Q: What chemical problem does this site on a fungal ABM domain-containing protein pose for a nanobody?

A: Its helices, strands and loops mix aromatic and aliphatic side chains with charged ones. A binder has to cover greasy surface without stranding polar groups away from water.

Q: The target sequence is: MVYTIVVHLYAKDSPTDIEKLKNKLVEASQVYSKDRETIGWHVMQDHQDPRAFTIVERYERESSQKYHLENPYWKTFDPYVMPLLEKPMDLRRFNELDTSITASKDHRHEASHPDPSVSHMYDGAT

The starting nanobody is: EVQLLESGGGEVQPGGSLRLSCAASGFTFSDYYMSWYRQAPGKQREWVSTISPAGNTLYAESVKGRFTISRDNAKNTLYLQMSSLRAEDTAVYYCAAHIGLFYPGPEDFYWGQGTLVTVKP

In silico complex, binder last:
Amino acid sequence: MVYTIVVHLYAKDSPTDIEKLKNKLVEASQVYSKDRETIGWHVMQDHQDPRAFTIVERYERESSQKYHLENPYWKTFDPYVMPLLEKPMDLRRFNELDTSITASKDHRHEASHPDPSVSHMYDGAT
Amino acid sequence: EVQLLESGGGEVQPGGSLRLSCAASGFTFSDYYMSWYRQAPGKQREWVSTISPAGNTLYAESVKGRFTISRDNAKNTLYLQMSSLRAEDTAVYYCAAHIGLFYPGPEDFYWGQGTLVTVKP
């Protein structure tokens, strides 16, 4: 079962600190996304509050997180990020529900047929 | 063998002060992040404060301005100075040691046994 961790970070109210955190998170995503059995290490900035950031970490299974924890990059990442933060991180752990769609004959060969599980997605590719 | 021993808990009146200590051994104290957590009856353990090896500090919003975390690397001791105590601060306070800010994760931190702080109603 895919194991998902969601982390919320909040930067200090300084344009410099916000930019440093943003750039370090992008770098961290590029490094950690390559870890063994890591499906994704996604980073996001809030649409309205530039100080708010979210990380979504997806692993093949709970035990797969060990490869992320074994990556020595945290020795650079953690000390760099801590002085940029205003608030404590918020970390939550999840078992990711299986949302995969089983393909049907109607969707494999013809774009004009509605997908029974996602019917509105074929109404118009606009 | 890693050991963390908290002390300084007790009963106090609202508005009072306490200083918690955590004596550490069995690891290179100055290389570790140190944290305080607390657990009130019937609640989940919650993060209170963290201090880095370099002395940078973070505080939970509920304690900011009232609690001060500090460390003495020469004595391998972590402190929490608590002031303006309130009934909601009543909890068992735990010392934790972790090599990274986010790692290895709270379930794999080194933990003390805790010290009880009771703020009388």
């Amino acid at each position: 079962m895919v194991y998902t961790i969601v982390v919320h970070l909040y930067a200090k109210d300084s344009p410099t600190d916000i930019e440093k955190l943003k750039n370090k998170l992008v770098e961290a995503s590029q490094v950690y996304s390559k870890d063994r059995e890591t499906i994704g290490w996604h980073v996001m900035q809030d649409h309205q509050d530039p100080r708010a950031f979210t990380i979504v970490e997806r692993y093949e299974r709970e035990s797969s997180q060990k490869y992320h924890l074994e990556n020595p990059y945290w020795k650079t990442f953690d000390p760099y990020v801590m002085p940029l933060l205003e608030k404590p991180m918020d970390l939550r752990r999840f078992n990711e529900l299986d949302t995969s769609i089983t393909a049907s004959k109607d969707h494999r060969h013809e774009a004009s047929h509605p997908d029974p599980s996602v019917s509105h997605m074929y109404d118009g590719a606009t | 063998e890693v050991q963390l021993l908290e002390s300084g808990g007790g009963e106090v009146q609202p508005g009072g002060s306490l200083r918690l200590s955590c004596a550490a051994s069995g690891f290179t104290f100055s290389d570790y992040y140190m944290s305080w957590y607390r657990q009130a009856p019937g609640k989940q353990r919650e993060w209170v404060s963290t201090i880095s090896p370099a002395g940078n500090t973070l505080y939970a919003e509920s304690v900011k301005g009232r609690f001060t975390i500090s460390r003495d690397n020469a004595k391998n001791t972590l402190y929490l100075q608590m002031s303006s105590l309130r009934a909601e601060d009543t909890a068992v306070y735990y010392c934790a040691a972790h090599i990274g800010l986010f790692y290895p994760g709270p379930e794999d931190f080194y933990w003390g046994q805790g010290t009880l702080v009771t703020v009388k109603p």

How should I read the results?

A: Every gain, loss or lack of change here, like every structure, is a computed estimate rather than a measurement. Each variant is compared with the parent sequence, the best design up to that point. Numbering runs sequentially along each chain, not by an antibody scheme.

Q: What does changing the binder's Phe102 to Ser do?

A: This CDR3 residue touches target Leu9, Phe77, Asp78, Val81 and Met89, and its backbone hydrogen-bonds to Asp78. Predicted binding is about the same, so the parent sequence stays. Serine keeps only Met89, and the contacts do not explain why losing so much costs so little.

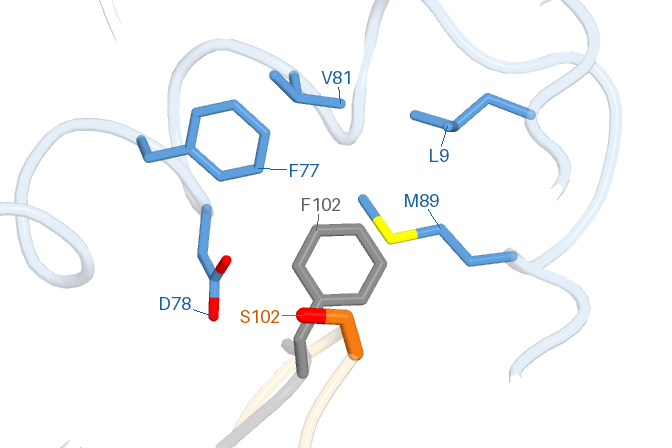
Phe102 to Ser, with the old side chain gray, the new one orange, and target Leu9, Phe77, Asp78, Val81 and Met89 blue. In every panel, a dashed line is a polar contact in that particular model; a bond that most other predictions lack is treated as absent in the text.

Q: And Gly100 to Arg, in the same loop?

A: Glycine only grazes target Trp74 and Asp78. The substitution is predicted to stabilize the complex and is carried forward. Arginine lies against Trp74 and hydrogen-bonds to the target's Leu69 backbone, which probably outweighs contacts lost elsewhere.

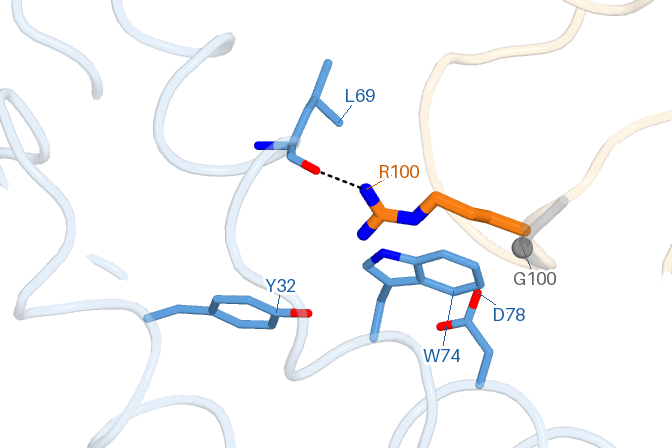
Gly100 to Arg, beside target Leu69, Trp74 and Asp78.

Q: What about Tyr103 to Phe?

A: In the current parent sequence, this CDR3 tyrosine hydrogen-bonds to target Glu57 and touches Leu69 and Leu91. The calculation is essentially indifferent, and tyrosine stays. Phenylalanine retains only Leu69, suggesting that the hydroxyl brings little net benefit.

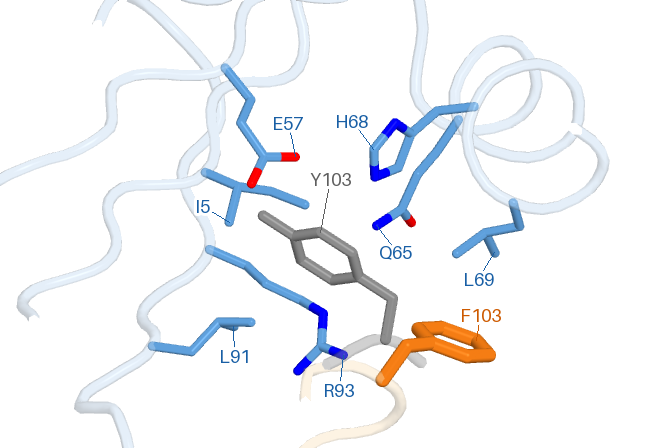
Tyr103 to Phe, among target Glu57, His68, Leu69 and Leu91.

Q: In CDR2, how does Ser52 to Tyr fare?

A: Serine rests against target Met82. The variant is predicted to bind far more weakly and has no reliable modelled placement. The ring may be too bulky for this spot.

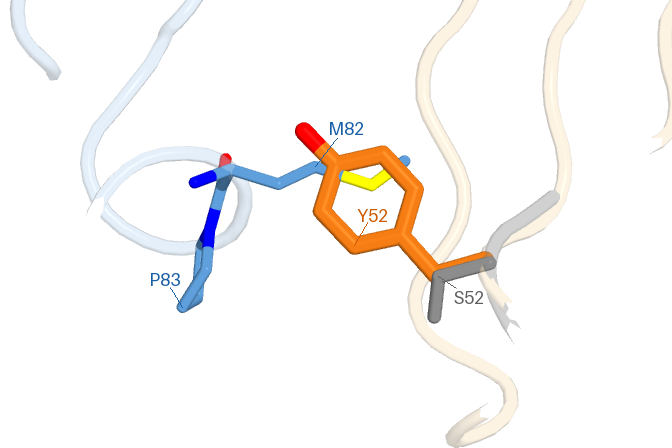
Ser52 to Tyr, overlaid on the parent pose near target Met82 and Pro83.

Q: What happens with Ile99 to Lys?

A: This CDR3 isoleucine just brushes target Trp74. Predicted binding holds roughly level, so isoleucine remains. Lysine does settle against Trp74, apparently without enough benefit to matter here.

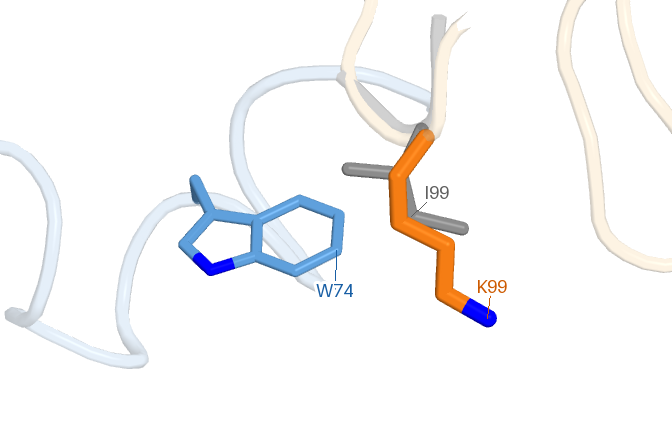
Ile99 to Lys, next to target Trp74.

Q: And Arg100 to Asn?

A: Arginine links the target's Leu69 backbone and Trp74. Asparagine gives a predicted loss, leaving the binding geometry uncertain. It is plausibly too short to span both.

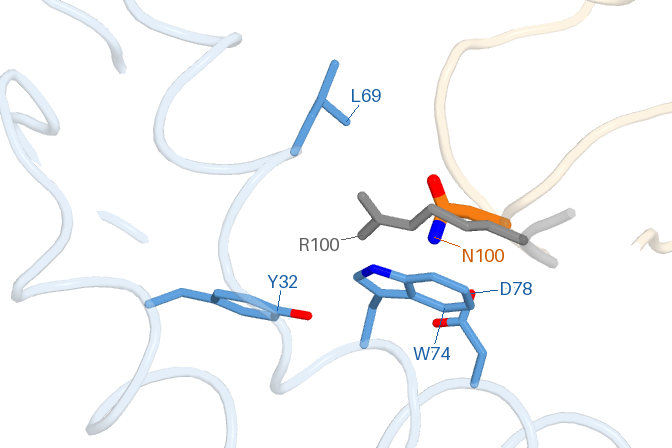
Arg100 to Asn, with target Leu69, Trp74 and Asp78.

Q: What about Arg100 to Leu?

A: The same contacts with target Leu69 and Trp74 are at stake. Leucine is strongly disfavored by the calculation, and no dependable arrangement emerges. Its side chain cannot donate a hydrogen bond, and its branched shape may fit poorly.

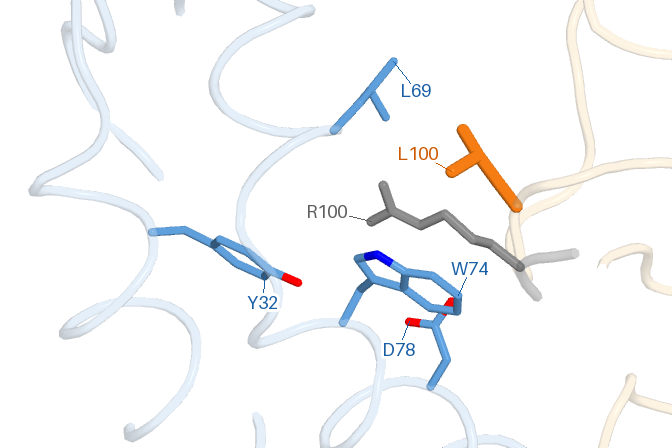
Arg100 to Leu, with target Leu69, Trp74 and Asp78.

Q: Suppose Ser52 to Val, Leu58 to Val and Arg100 to Met come together?

A: In CDR2, Ser52 and Leu58 touch target Met82, with Leu58 also reaching Leu85; Arg100 holds target Leu69 and Trp74. The trio is predicted to destabilize the complex greatly. With no trustworthy structure, the loss of arginine's hydrogen bond is only one possible cause.

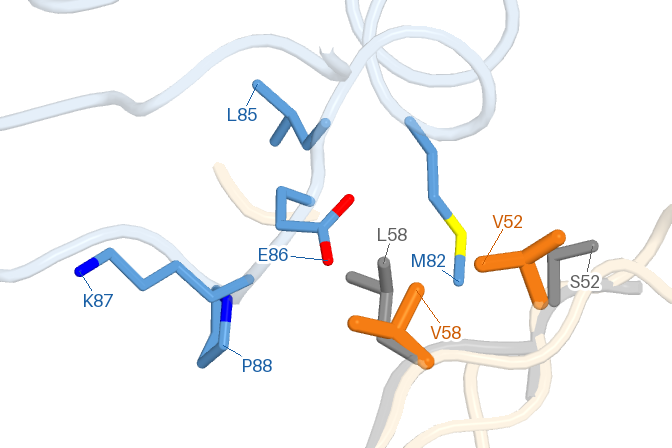
Leu58 to Val and Ser52 to Val, overlaid on the parent pose near target Met82 and Leu85.

Q: How about Asn56 to Tyr, His98 to Gln and Tyr103 to Phe?

A: Asn56, in CDR2, skims target Met82 and Pro83. His98, in CDR3, has no steady partner, while Tyr103 meets target Glu57, Leu69 and Leu91. The result is a large predicted gain, and all three enter the parent sequence.

Tyr56 covers target Met82 and Pro83 and hydrogen-bonds to Lys12, while Gln98 makes no lasting contact. Phe103 now sits among target Val7, Trp41, Ile55, His68 and Phe77, and the binder's Pro104 backbone bonds to target Gln65. Better burial of nonpolar surface is a likely reason. Since Phe103 alone is neutral in the earlier prediction, the credit belongs to the combination.

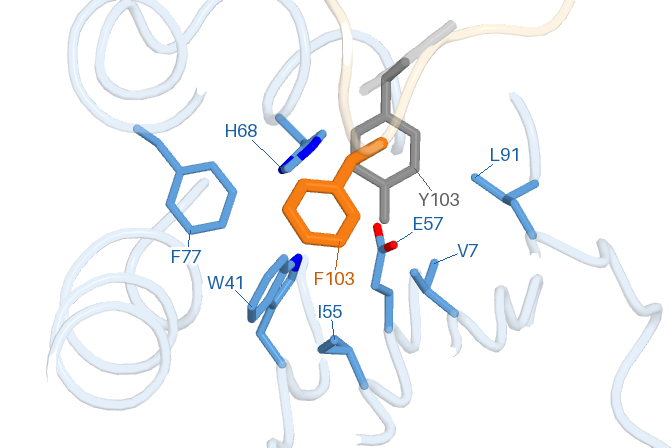
Tyr103 to Phe, among target Val7, Trp41, Ile55, His68 and Phe77.

Q: What of Leu58 to Phe, Arg100 to Lys and Leu101 to Ser?

A: Leu58 touches target Met82, and Arg100 engages target Leu69 and Trp74. Leu101, in CDR3, lies against target Asp78 and Met82, its backbone bonding to Asp78. Together the substitutions are predicted to diminish binding sharply, with no clear docking geometry. Keeping a positive charge at binder position 100 seems insufficient here, though the individual effects cannot be separated.

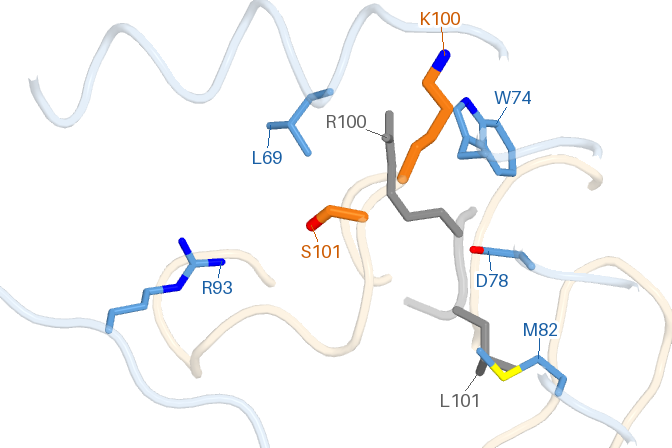
Arg100 to Lys and Leu101 to Ser, near target Leu69, Trp74, Asp78 and Met82.

Q: And Phe103 to Glu?

A: The ring occupies the pocket formed by target Val7, Trp41, Ile55, His68 and Phe77. This variant is predicted to bind much more weakly. Glutamate hydrogen-bonds to target His68 and touches Leu91, but sits close to Glu57. Repulsion between the acids and lost hydrophobic packing probably both contribute.

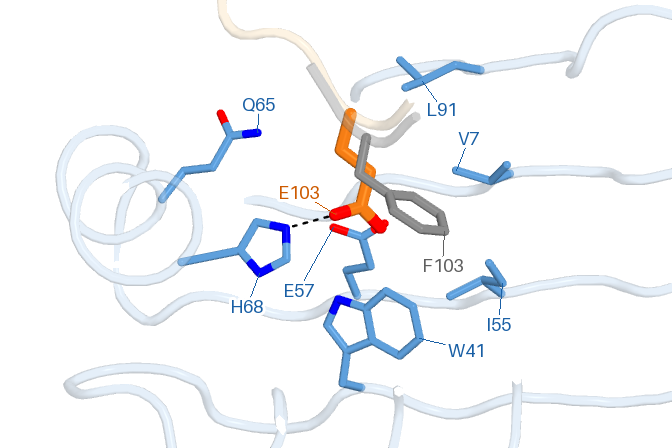
Phe103 to Glu, among target Trp41, Glu57, His68 and Leu91.

Q: What comes of Tyr56 to Arg, Phe102 to Val and Gly105 to Gln?

A: Tyr56 contacts target Lys12, Met82 and Pro83. Phe102 has its original partners plus target Met82 and Leu85, and Gly105, in CDR3, grazes target Gln65, Leu69 and Arg93. The predicted loss is large, and the interface cannot be placed reliably. Arginine might repel Lys12, and valine might leave a gap, but neither is isolated.

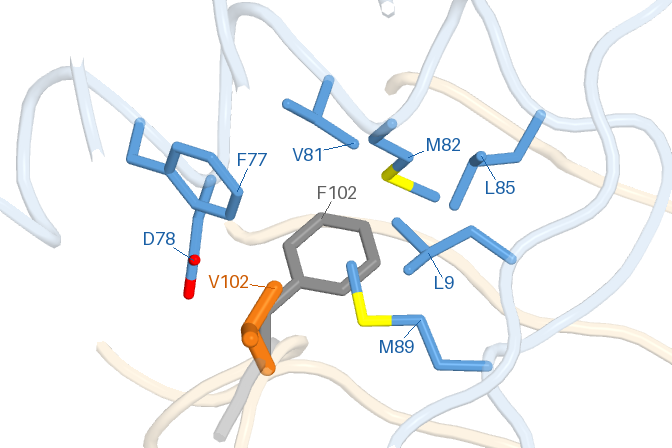
Phe102 to Val, surrounded by target Leu9, Phe77, Val81 and Met89.

Q: How do Phe102 to Trp, Phe103 to Gly and Gly105 to Glu do?

A: The two rings fill neighboring hydrophobic patches that share target Phe77, while Gly105 hardly meets the target. The calculation strongly disfavors this set. Trp102 reaches target Val7 and Ile55, Gly103 bonds through its backbone to target Arg93, and Glu105 forms a salt bridge with that arginine. These additions apparently cannot replace the paired rings.

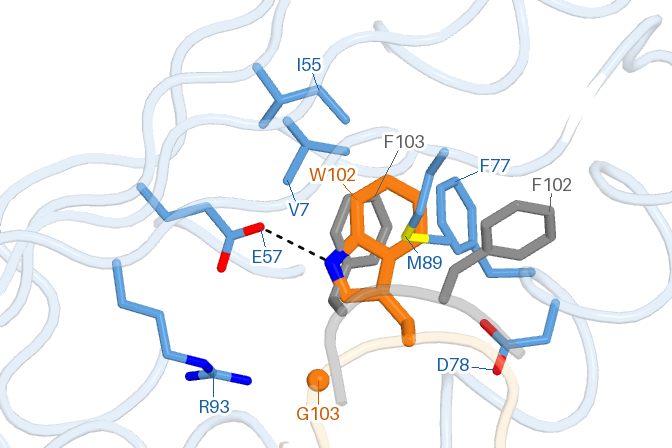
Phe102 to Trp and Phe103 to Gly, near target Val7, Ile55, Phe77 and Arg93.

Q: And Tyr33 to Phe, Arg100 to Val and Leu101 to Lys?

A: Tyr33, in CDR1, touches target Met82. Arg100 contacts target Leu69 and Trp74, and Leu101 target Asp78 and Met82. The combination is predicted to destabilize the complex severely and yields no credible pose. Disturbing two adjacent CDR3 anchors could explain it, although the CDR1 change may contribute.

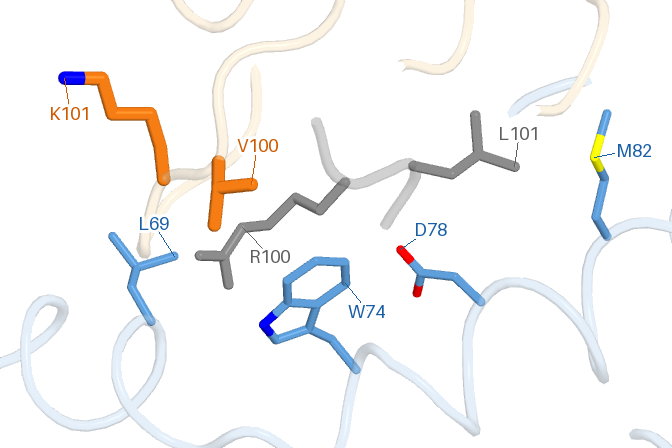
Arg100 to Val and Leu101 to Lys, overlaid on the parent pose by target Leu69, Trp74, Asp78 and Met82.

Q: What does Leu101 to Gln do alone?

A: Leucine sits against target Met82 and Asp78, with its backbone bond to the latter. Glutamine brings a large predicted loss, and its contacts cannot be assigned with confidence. A polar amide probably suits the methionine surface poorly.

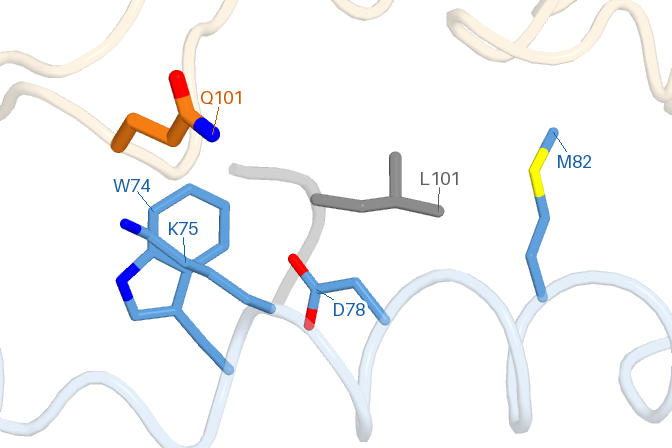
Leu101 to Gln, overlaid on the parent pose near target Asp78 and Met82.

Q: What about Ile99 to Lys in the present parent sequence?

A: Isoleucine still makes only glancing contact with target Trp74. This time the variant is predicted to bind more tightly, and it is kept. Lysine lies against Trp74, whose ring can suit both a methylene chain and a positive charge. That contact also appears in the earlier, neutral variant, so the surrounding sequence seems to matter.

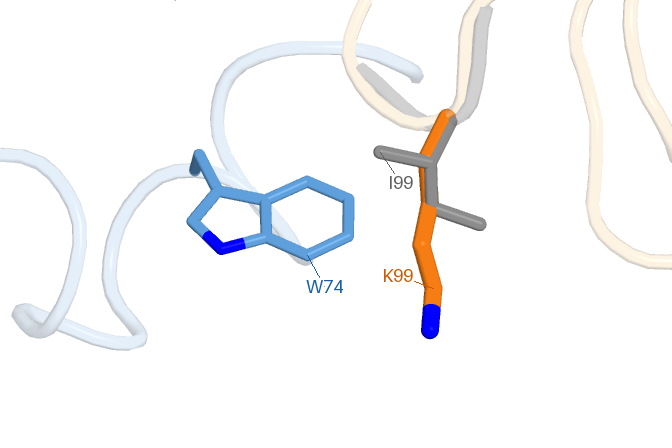
Ile99 to Lys, beside target Trp74.

Q: Which design is best overall?

A: The one carrying Asn56 to Tyr, His98 to Gln, Ile99 to Lys, Gly100 to Arg and Tyr103 to Phe. It is predicted to bind far more tightly than the start, with a confidently modelled interface.

Its sequence is: EVQLLESGGGEVQPGGSLRLSCAASGFTFSDYYMSWYRQAPGKQREWVSTISPAGYTLYAESVKGRFTISRDNAKNTLYLQMSSLRAEDTAVYYCAAQKRLFFPGPEDFYWGQGTLVTVKP

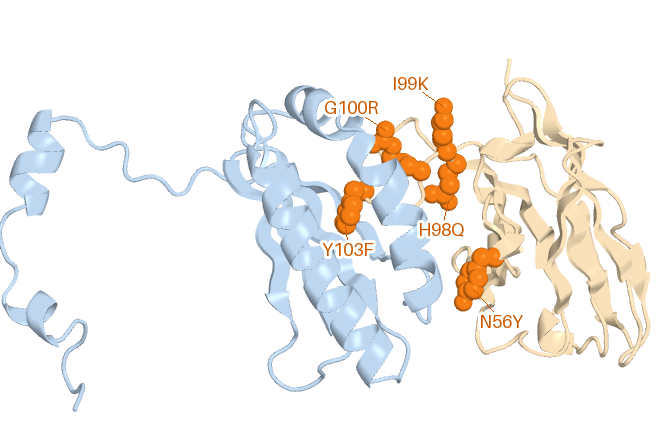
The whole final complex, with the target pale blue, the binder pale orange and side chains that differ from the start as orange spheres.

Q: So what does this target want from a binder?

A: The predictions favor a CDR3 with a nonpolar center: Leu101 against target Met82, Phe103 in the pocket by target Val7, Trp41, Ile55 and Phe77, and Phe102 alongside, although serine is tolerated at 102 in the starting design. Next to these they favor long cationic side chains, with Lys99 and Arg100 on target Trp74 and the arginine reaching the Leu69 backbone.

In CDR2 they favor a small residue at 52 and, as part of a combination, Tyr56 reaching target Lys12, Met82 and Pro83. They disfavor bulk at binder position 52, the tested replacements for Arg100, polar side chains at 101, and an acid at 103 beside target Glu57.